Biochemist: How does a small helical protein grip a surface where prolines and exposed backbone lie among charged side chains? That is the problem at this site on a GFA family protein from Alphaproteobacteria.

The target sequence is: MLFEGGCQCGRTRYRARGPRDRASICYCRMCQKASGGPFMAFVRFPADQVEWLTAPSVFASSNRAERGFCAVCGTPLTYRHIGAPYISVTLHSLDDPTTVRPDMVFSPGAAPDWCFALADLPKQQMDFAADPDFRNYQRPATRER

The starting minibinder, 74 residues long, is: LAWLFSDEDDDEPDLTLDEVFAEFSDEEILAVQRLQWRAWEALQALGLNLSEEETQRALRKVKRRAFRAIREAR

Folding the sequences together gives this model.
Amino acid sequence: MLFEGGCQCGRTRYRARGPRDRASICYCRMCQKASGGPFMAFVRFPADQVEWLTAPSVFASSNRAERGFCAVCGTPLTYRHIGAPYISVTLHSLDDPTTVRPDMVFSPGAAPDWCFALADLPKQQMDFAADPDFRNYQRPATRER
Amino acid sequence: LAWLFSDEDDDEPDLTLDEVFAEFSDEEILAVQRLQWRAWEALQALGLNLSEEETQRALRKVKRRAFRAIREAR
């Protein structure tokens, strides 16, 4: 099974051949800093089954791990232990993230408590189609080749 | 541990991804990958100060032997 994905602007893209391994959510502080949200979600692949059309920029987040991202638009893309035979891509960097559901949670003790009470927050539906001058600069999910 | 770092099997070519996908099931492929990942994790826990090159050579050997063992068990 082929998984395709990349960053918001489309500069940094990958193809990952399945079968995939686990998908996970991590609440640790490093993942919160990397995403700017309460967690990151990941899908793990064998490293030799992920092919980069354009390689991500990397930040060595510890002496054990690197985090990949697009240097143009900032989209976080990968987490990898240095030298490991596996690599995680961010779940929502997939062109179709609905194909994967997380089945594991890391660092649940770091989760903000409000993450488990989202149903209690006021809701507002945003309607970008109501603005005729709206321009979305995110690259649409498309296959090339 | 000594077999991981020996030059035994050094002249044996690795299977390509296309060859692996053509011959082995998803279940077999995942089992081999997870075995290789556990081997990598064990090497890290032992703290052997291996070079990247030595680590990758050992991991390729684990992968080759695992697929060979599956083929021979059929």

Structural biologist: It has to cover the nonpolar patches without stranding polar groups. All structures and outcomes here come from computation, not from experiment.

On the binder's first helix, L17, D18 and F21 meet target R17, G18 and Q49. The second helix runs from target P19 past D21 and P46, and lays W37 and W40 against the target's H81 to Y86 stretch. The third reaches target G83, P85 and D48. Each mutant is compared with the parent, meaning the best design so far.

Biochemist: Is the W3F mutant a stronger binder?

Structural biologist: No, it is predicted to bind about as well, so the parent stays. Binder W3 lies in a loop with no lasting target contact, and the phenylalanine cannot be placed reliably.

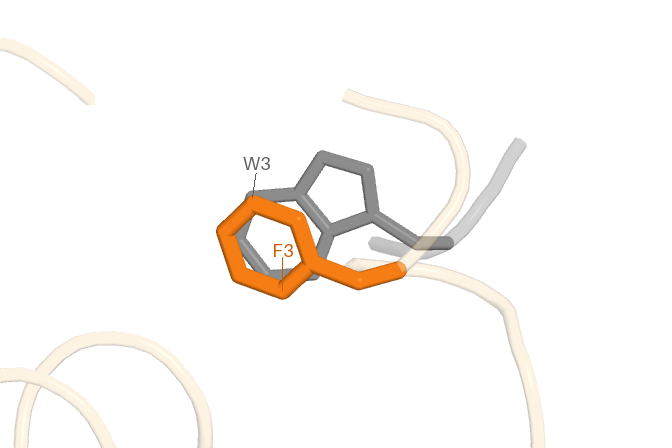
The W3F swap, old side chain gray and new orange, with no target residue (blue in the close-ups) near enough to draw. Each close-up shows one of several predicted models, with close polar atoms joined by dashes; the text goes by what most predictions agree on, which may be fewer bonds.

Biochemist: Does combining D26P, L30F, Q56E and K63R sacrifice binding strength?

Structural biologist: Yes, predicted strength falls. In the parent, D26 and L30 rest against target P19, Q56 hydrogen-bonds to the target's G83 backbone, and K63 pairs with target D48. Glutamate cannot donate a hydrogen bond as glutamine does, but the mutant's placement is uncertain and no single swap can be blamed.

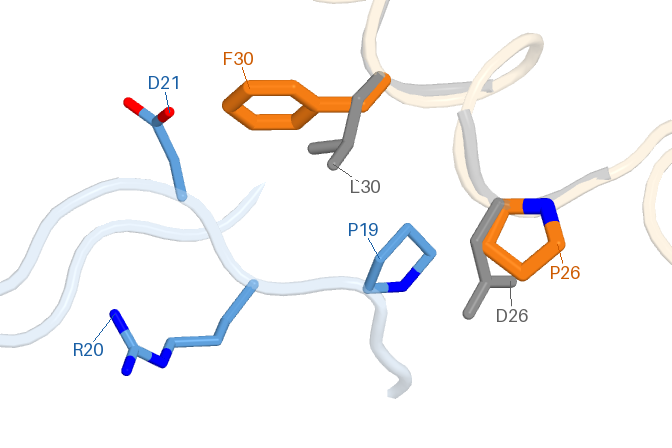
L30F and D26P laid onto the parent's pose, beside target P19, R20 and D21.

Biochemist: Does Q33Y make this a better binder?

Structural biologist: Yes, in the predictions it does, and it becomes the parent. Q33, on the binder's second helix, touches only target P46. Tyrosine keeps that contact and extends to target D48 and Q49, hydrogen-bonding to both. A ring suited to proline, tipped with a hydroxyl for polar neighbours, plausibly explains the gain. Binder L17 also picks up target D48, and binder F21 picks up target Q49.

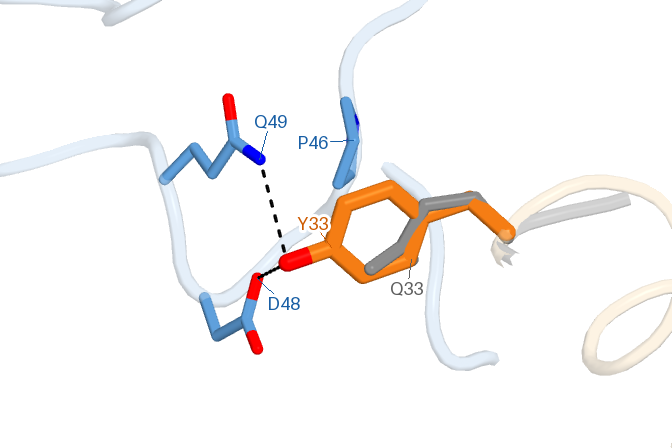
Q33Y with target P46, D48 and Q49.

Biochemist: What about L17I, I29T, L30V and E52D together? Worth it?

Structural biologist: Probably not; binding is predicted to fall. The parent's L17, I29 and L30 touch target D48, P19 and D21 respectively, while its E52 grazes target G83. The mutant has no dependable bound arrangement. Isoleucine, threonine and valine branch close to the backbone, which helices tend to disfavor, though that is only a possible cause.

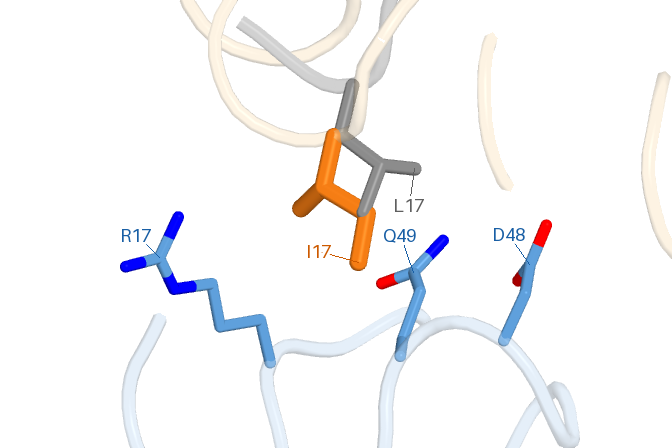
L17I with target R17, D48 and Q49.

Biochemist: Do F21N, L30A, R34L and L59I make the association less stable?

Structural biologist: Yes, the modelled association is less stable. In the parent, F21 lies against target R17 and Q49, L30 touches target D21, R34 forms a salt bridge with that aspartate, and L59 meets target P85. The new contacts are unresolved, so lost nonpolar surface and lost charge both remain suspects.

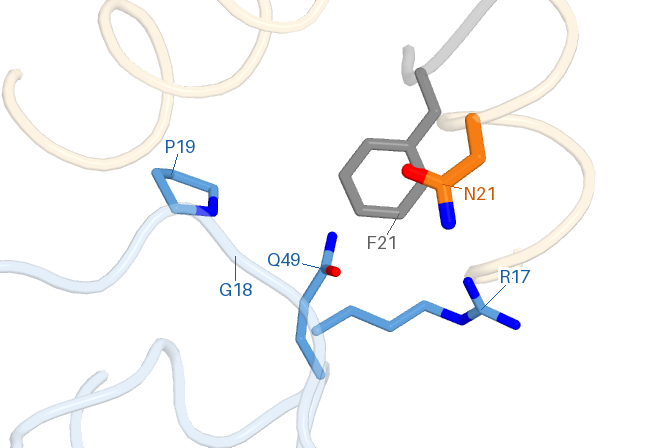
F21N with target R17, G18, P19 and Q49.

Biochemist: Does the W37M mutant bind more tightly or more loosely than the parent?

Structural biologist: Neither; it is expected to bind about as well, and the parent stays. Binder W37 spreads over target D21, R44, F45, P46, P85 and Y86, whereas methionine keeps only P85 and Y86. Binder Y33 also lets go of target Q49, and binder W40 of target Y86. Apparently a broad footprint need not be an essential one.

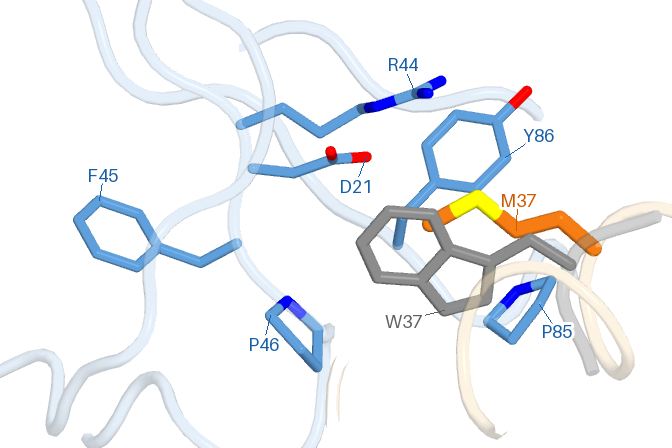
W37M with target D21, R44, F45, P46, P85 and Y86.

Biochemist: Is the Q36R mutant a stronger binder?

Structural biologist: No, it is predicted to be weaker. Q36, on the binder's second helix, only brushes target P85. The arginine has no trustworthy placement, so the contacts don't explain the loss.

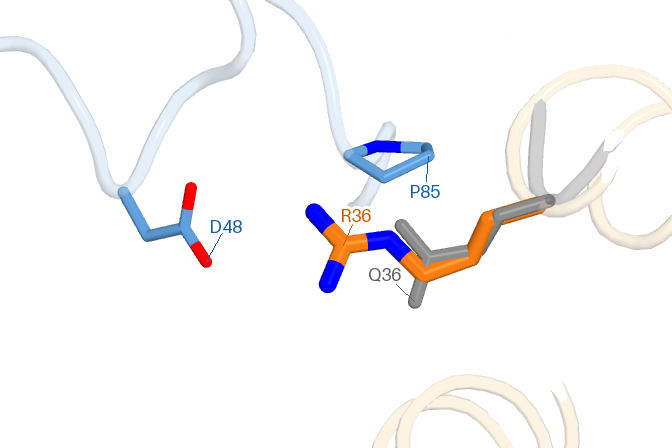
Q36R with target D48 and P85.

Biochemist: Does the set F21V, Y33L, E52P and K63Y sacrifice binding strength?

Structural biologist: Yes, computed strength drops. It removes the binder's Y33 hydroxyl, which bonds to target D48 and Q49, and its K63 charge, which pairs with D48. It also shrinks the side chain facing target R17 and puts proline in the third helix, near target G83. Any of these could hurt, and how the mutant sits is unclear.

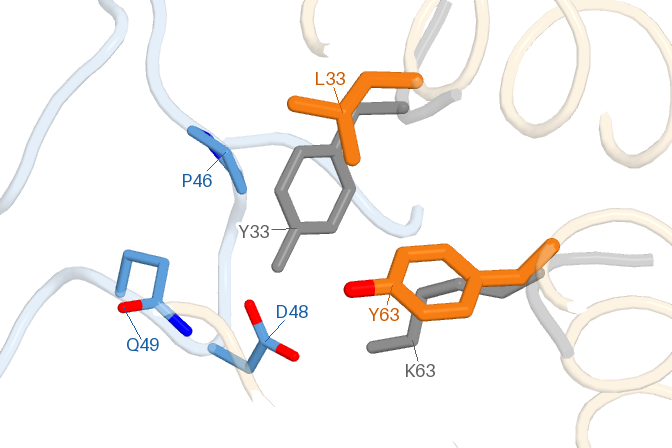
Y33L and K63Y with target P46, D48 and Q49.

Biochemist: Does F21L alone make a better binder?

Structural biologist: Yes, by prediction, and it is carried forward. On the first helix, leucine keeps phenylalanine's contact with target R17 but gives up Q49. Binder L17 shifts from target D48 to R17, while binder Y33 leaves target Q49 and gains Y86. The smaller side chain may let the helices settle differently while still covering the arginine's nonpolar stem.

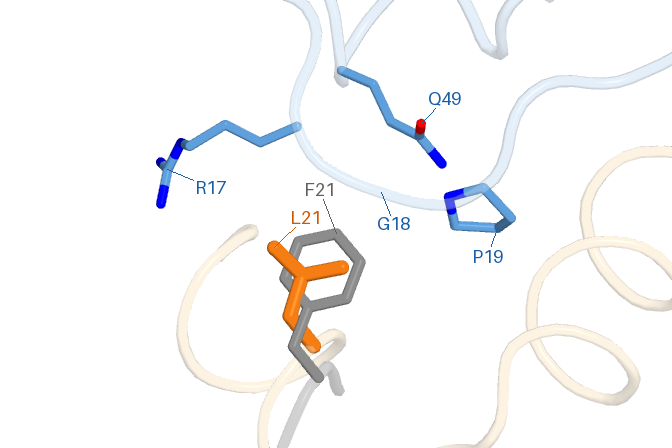
F21L with target R17, G18, P19 and Q49.

Biochemist: Is W40H worth making?

Structural biologist: Probably not; a loss of binding is predicted. Binder W40 covers target H81, G83, A84 and P85 and hydrogen-bonds to the G83 backbone. Histidine loses both H81 and that bond. Its smaller ring probably cannot cover this stretch and present an NH to the backbone at once.

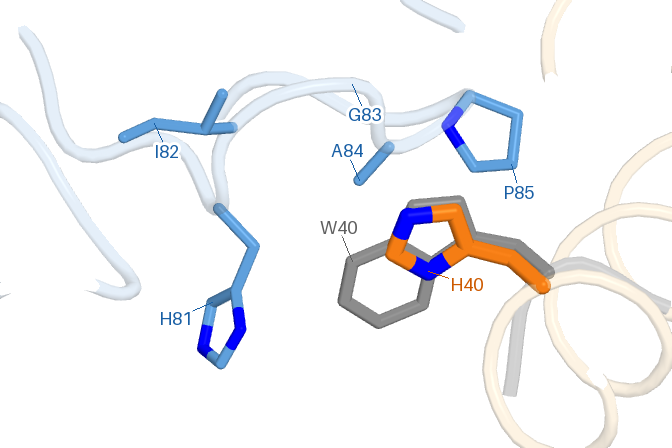
W40H with target H81 through P85.

Biochemist: On the present parent, does W37M make the association less stable?

Structural biologist: No, the modelled association becomes more stable, and the swap is kept. Here binder W37 touches target H81, A84, P85 and Y86. Methionine retains only Y86, and binder R34 loses its salt bridge to target D21, so the contacts don't account for the gain. The same swap is neutral before F21L, which suggests that its value depends on how the rest of the binder sits.

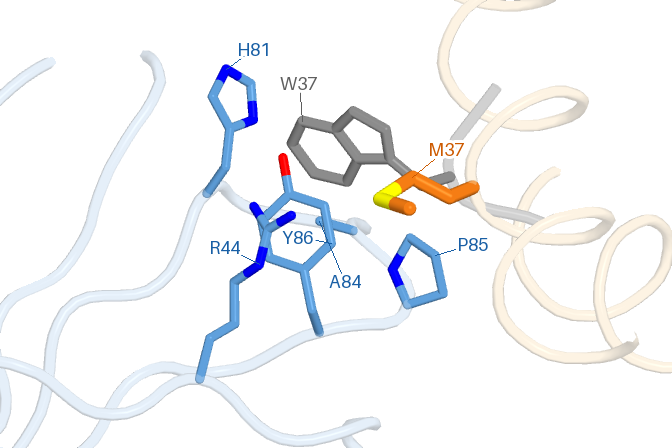
W37M with target R44, H81, A84, P85 and Y86.

Biochemist: And does Q36R on this parent bind more tightly or more loosely?

Structural biologist: Neither; predicted binding is about the same, so glutamine stays. Arginine keeps the contact with target P85 and adds a salt bridge to target D48. The cost of desolvating and ordering a long charged side chain may cancel that attraction.

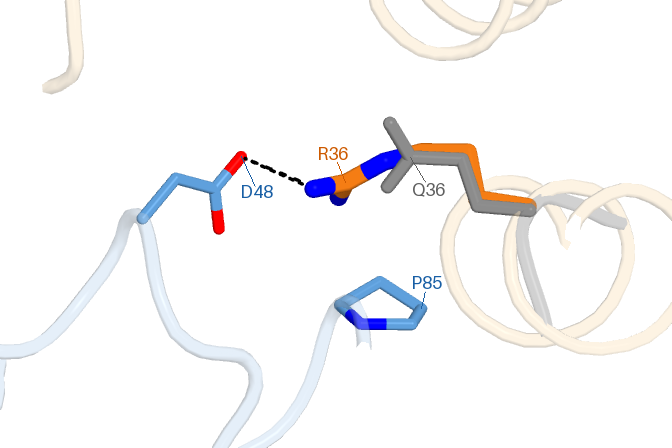
Q36R beside target D48 and P85.

Biochemist: Is a mutant with L30M, Q36R, T55I and F67Y a stronger binder?

Structural biologist: Yes, it is predicted to be stronger, and all four swaps enter the parent. Binder M30 meets target P19 as leucine does, and R36 bridges to target D48 while touching P85. On the third helix, I55 sits against target G83, which threonine only skims, and position 67 makes no steady contact either way. Binder M37 gains target P85, and binder E52 gains target I82 and a salt bridge to R80. A better seated third helix could be the reason, but no single swap earns the credit.

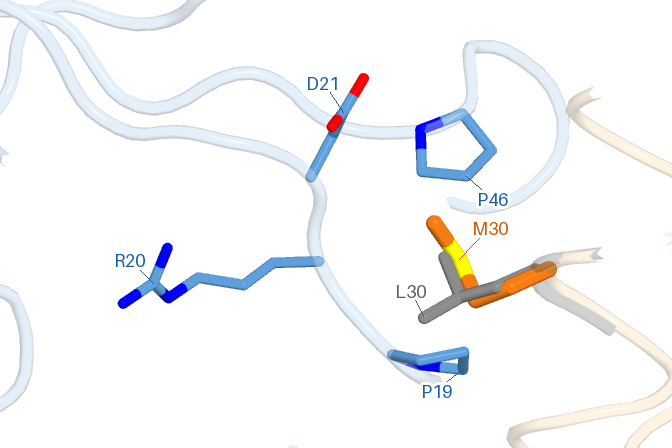
L30M with target P19, R20, D21 and P46.

Biochemist: Does W40I sacrifice binding strength?

Structural biologist: Yes, strength is expected to suffer. Tryptophan spans target H81 and G83 through Y86, whereas isoleucine only grazes G83, A84 and P85 and has no side-chain donor for the backbone. Binder M37 also loses target P85. As with histidine, the likely cost is both coverage and the hydrogen bond.

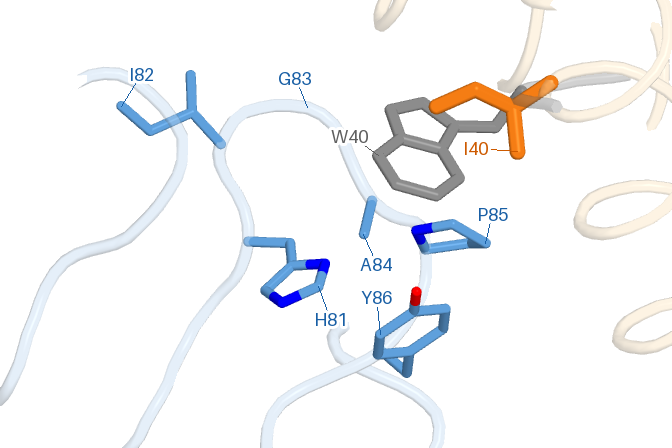
W40I with target H81 through Y86.

Biochemist: Does D18E make this a better binder?

Structural biologist: No, it is computed to be much the same, and aspartate stays. Either acid on the first helix forms a salt bridge with target R17, whose flexible side chain presumably accommodates the extra length.

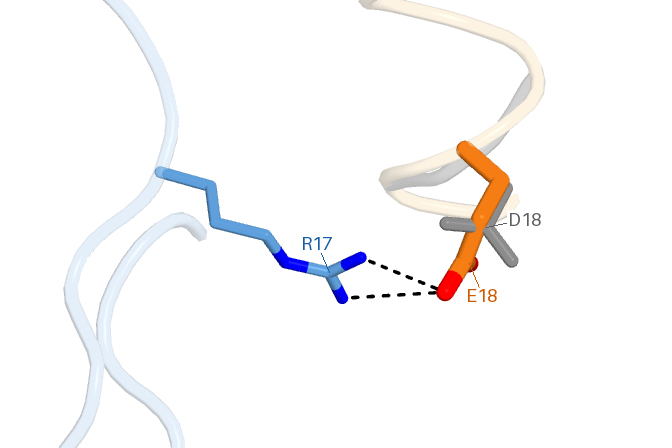
D18E with target R17.

Biochemist: How about L17F? Worth it?

Structural biologist: Probably not; binding is predicted to fall. Binder L17 lies against target R17 and Q49, and phenylalanine keeps both while adding target E51. The contacts give no clear cause, though a nonpolar ring may be a poor neighbour for that carboxylate.

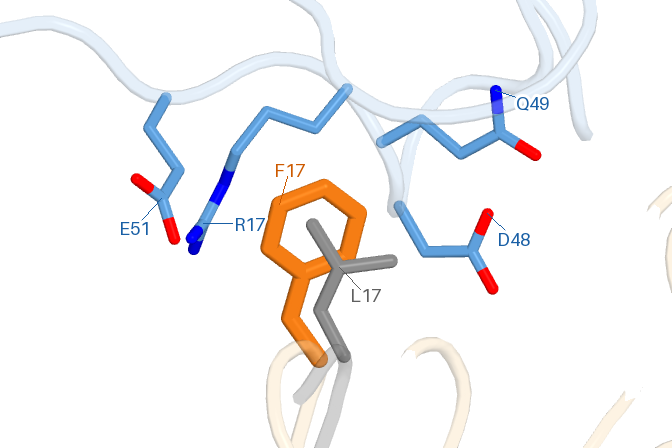
L17F with target R17, D48, Q49 and E51.

Biochemist: Does Y33E make the association less stable?

Structural biologist: Yes, it is modelled as less stable. In this parent, Y33 hydrogen-bonds to target D21 and nestles against D21, P46 and Y86. Glutamate keeps only P46 and brings a negative charge near target D48, which probably repels it. Binder E52 loses target R80 and I82, and binder M37 trades target P85 for D21. New contacts from binder M30 and R34 apparently don't compensate.

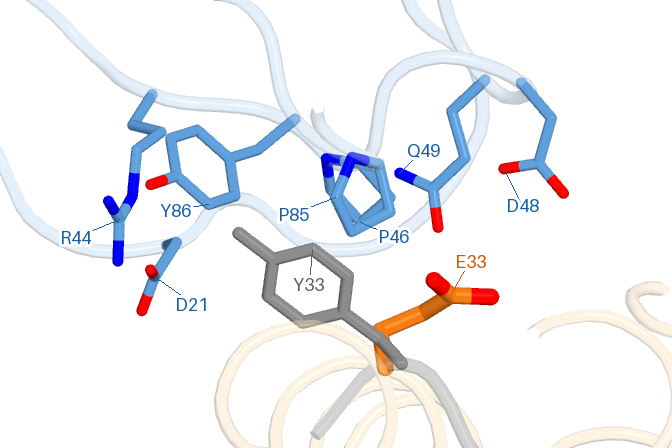
Y33E with target D21, P46, D48 and Y86.

Biochemist: Does the Y33S mutant bind more tightly or more loosely?

Structural biologist: More loosely, by prediction. Serine also keeps only target P46, and binder M37 and E52 suffer the same losses, although binder M30 gains target R20 and P46 and binder R34 regains target D21. Since serine is uncharged, repulsion cannot explain both mutants. The shared problem is more likely the missing ring and its far-reaching hydroxyl.

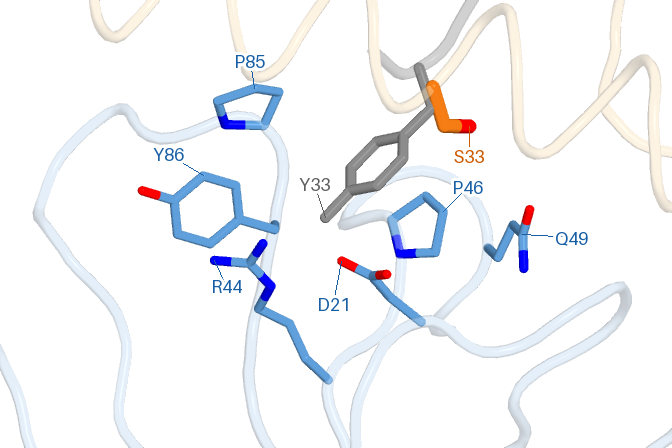
Y33S with target D21, P46, P85 and Y86.

Biochemist: Which design comes out best overall?

Structural biologist: The one carrying F21L, L30M, Q33Y, Q36R, W37M, T55I and F67Y. Its predicted binding is far better than the starting design's, and its interface is modelled with confidence.

Its sequence is: LAWLFSDEDDDEPDLTLDEVLAEFSDEEIMAVYRLRMRAWEALQALGLNLSEEEIQRALRKVKRRAYRAIREAR

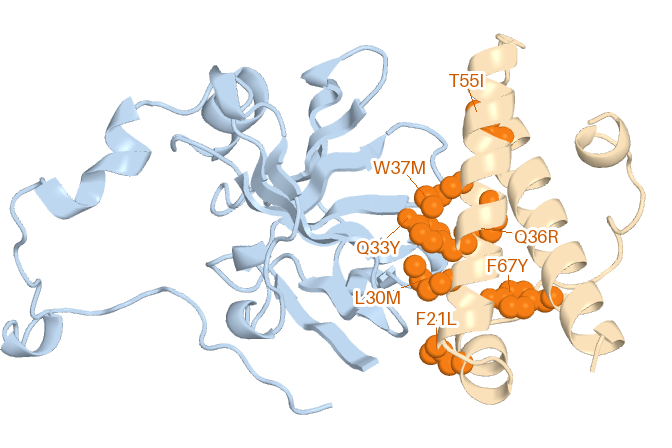
The whole final complex, target pale blue and binder pale orange, with side chains that differ from the start as orange spheres.

Biochemist: So what does this target want from a binder?

Structural biologist: The predictions favor two aromatic anchors on the binder's second helix. Tyrosine at 33 lies against target P46 and Y86 with its hydroxyl near an acid, and tryptophan at 40 covers the target's H81 to Y86 stretch while bonding to the G83 backbone. Around them, moderate nonpolar side chains are favored: leucines at 17 and 21 against target R17 and, once L21 is present, methionine at 37 beside target Y86.

The best design also sets I29 and M30 against target P19, I55 and Q56 at target G83, and L59 on target P85. Its charges are complementary, with an acid at 18 for target R17, E52 for target R80, and R36 and K63 for target D48, although their separate benefits are not established.

The predictions argue against shrinking either anchor, putting an acid at 33 or enlarging 17 to phenylalanine. They also warn against judging a swap by its added contacts, since at binder positions 36 and 37 the same side chain fares differently in different parents.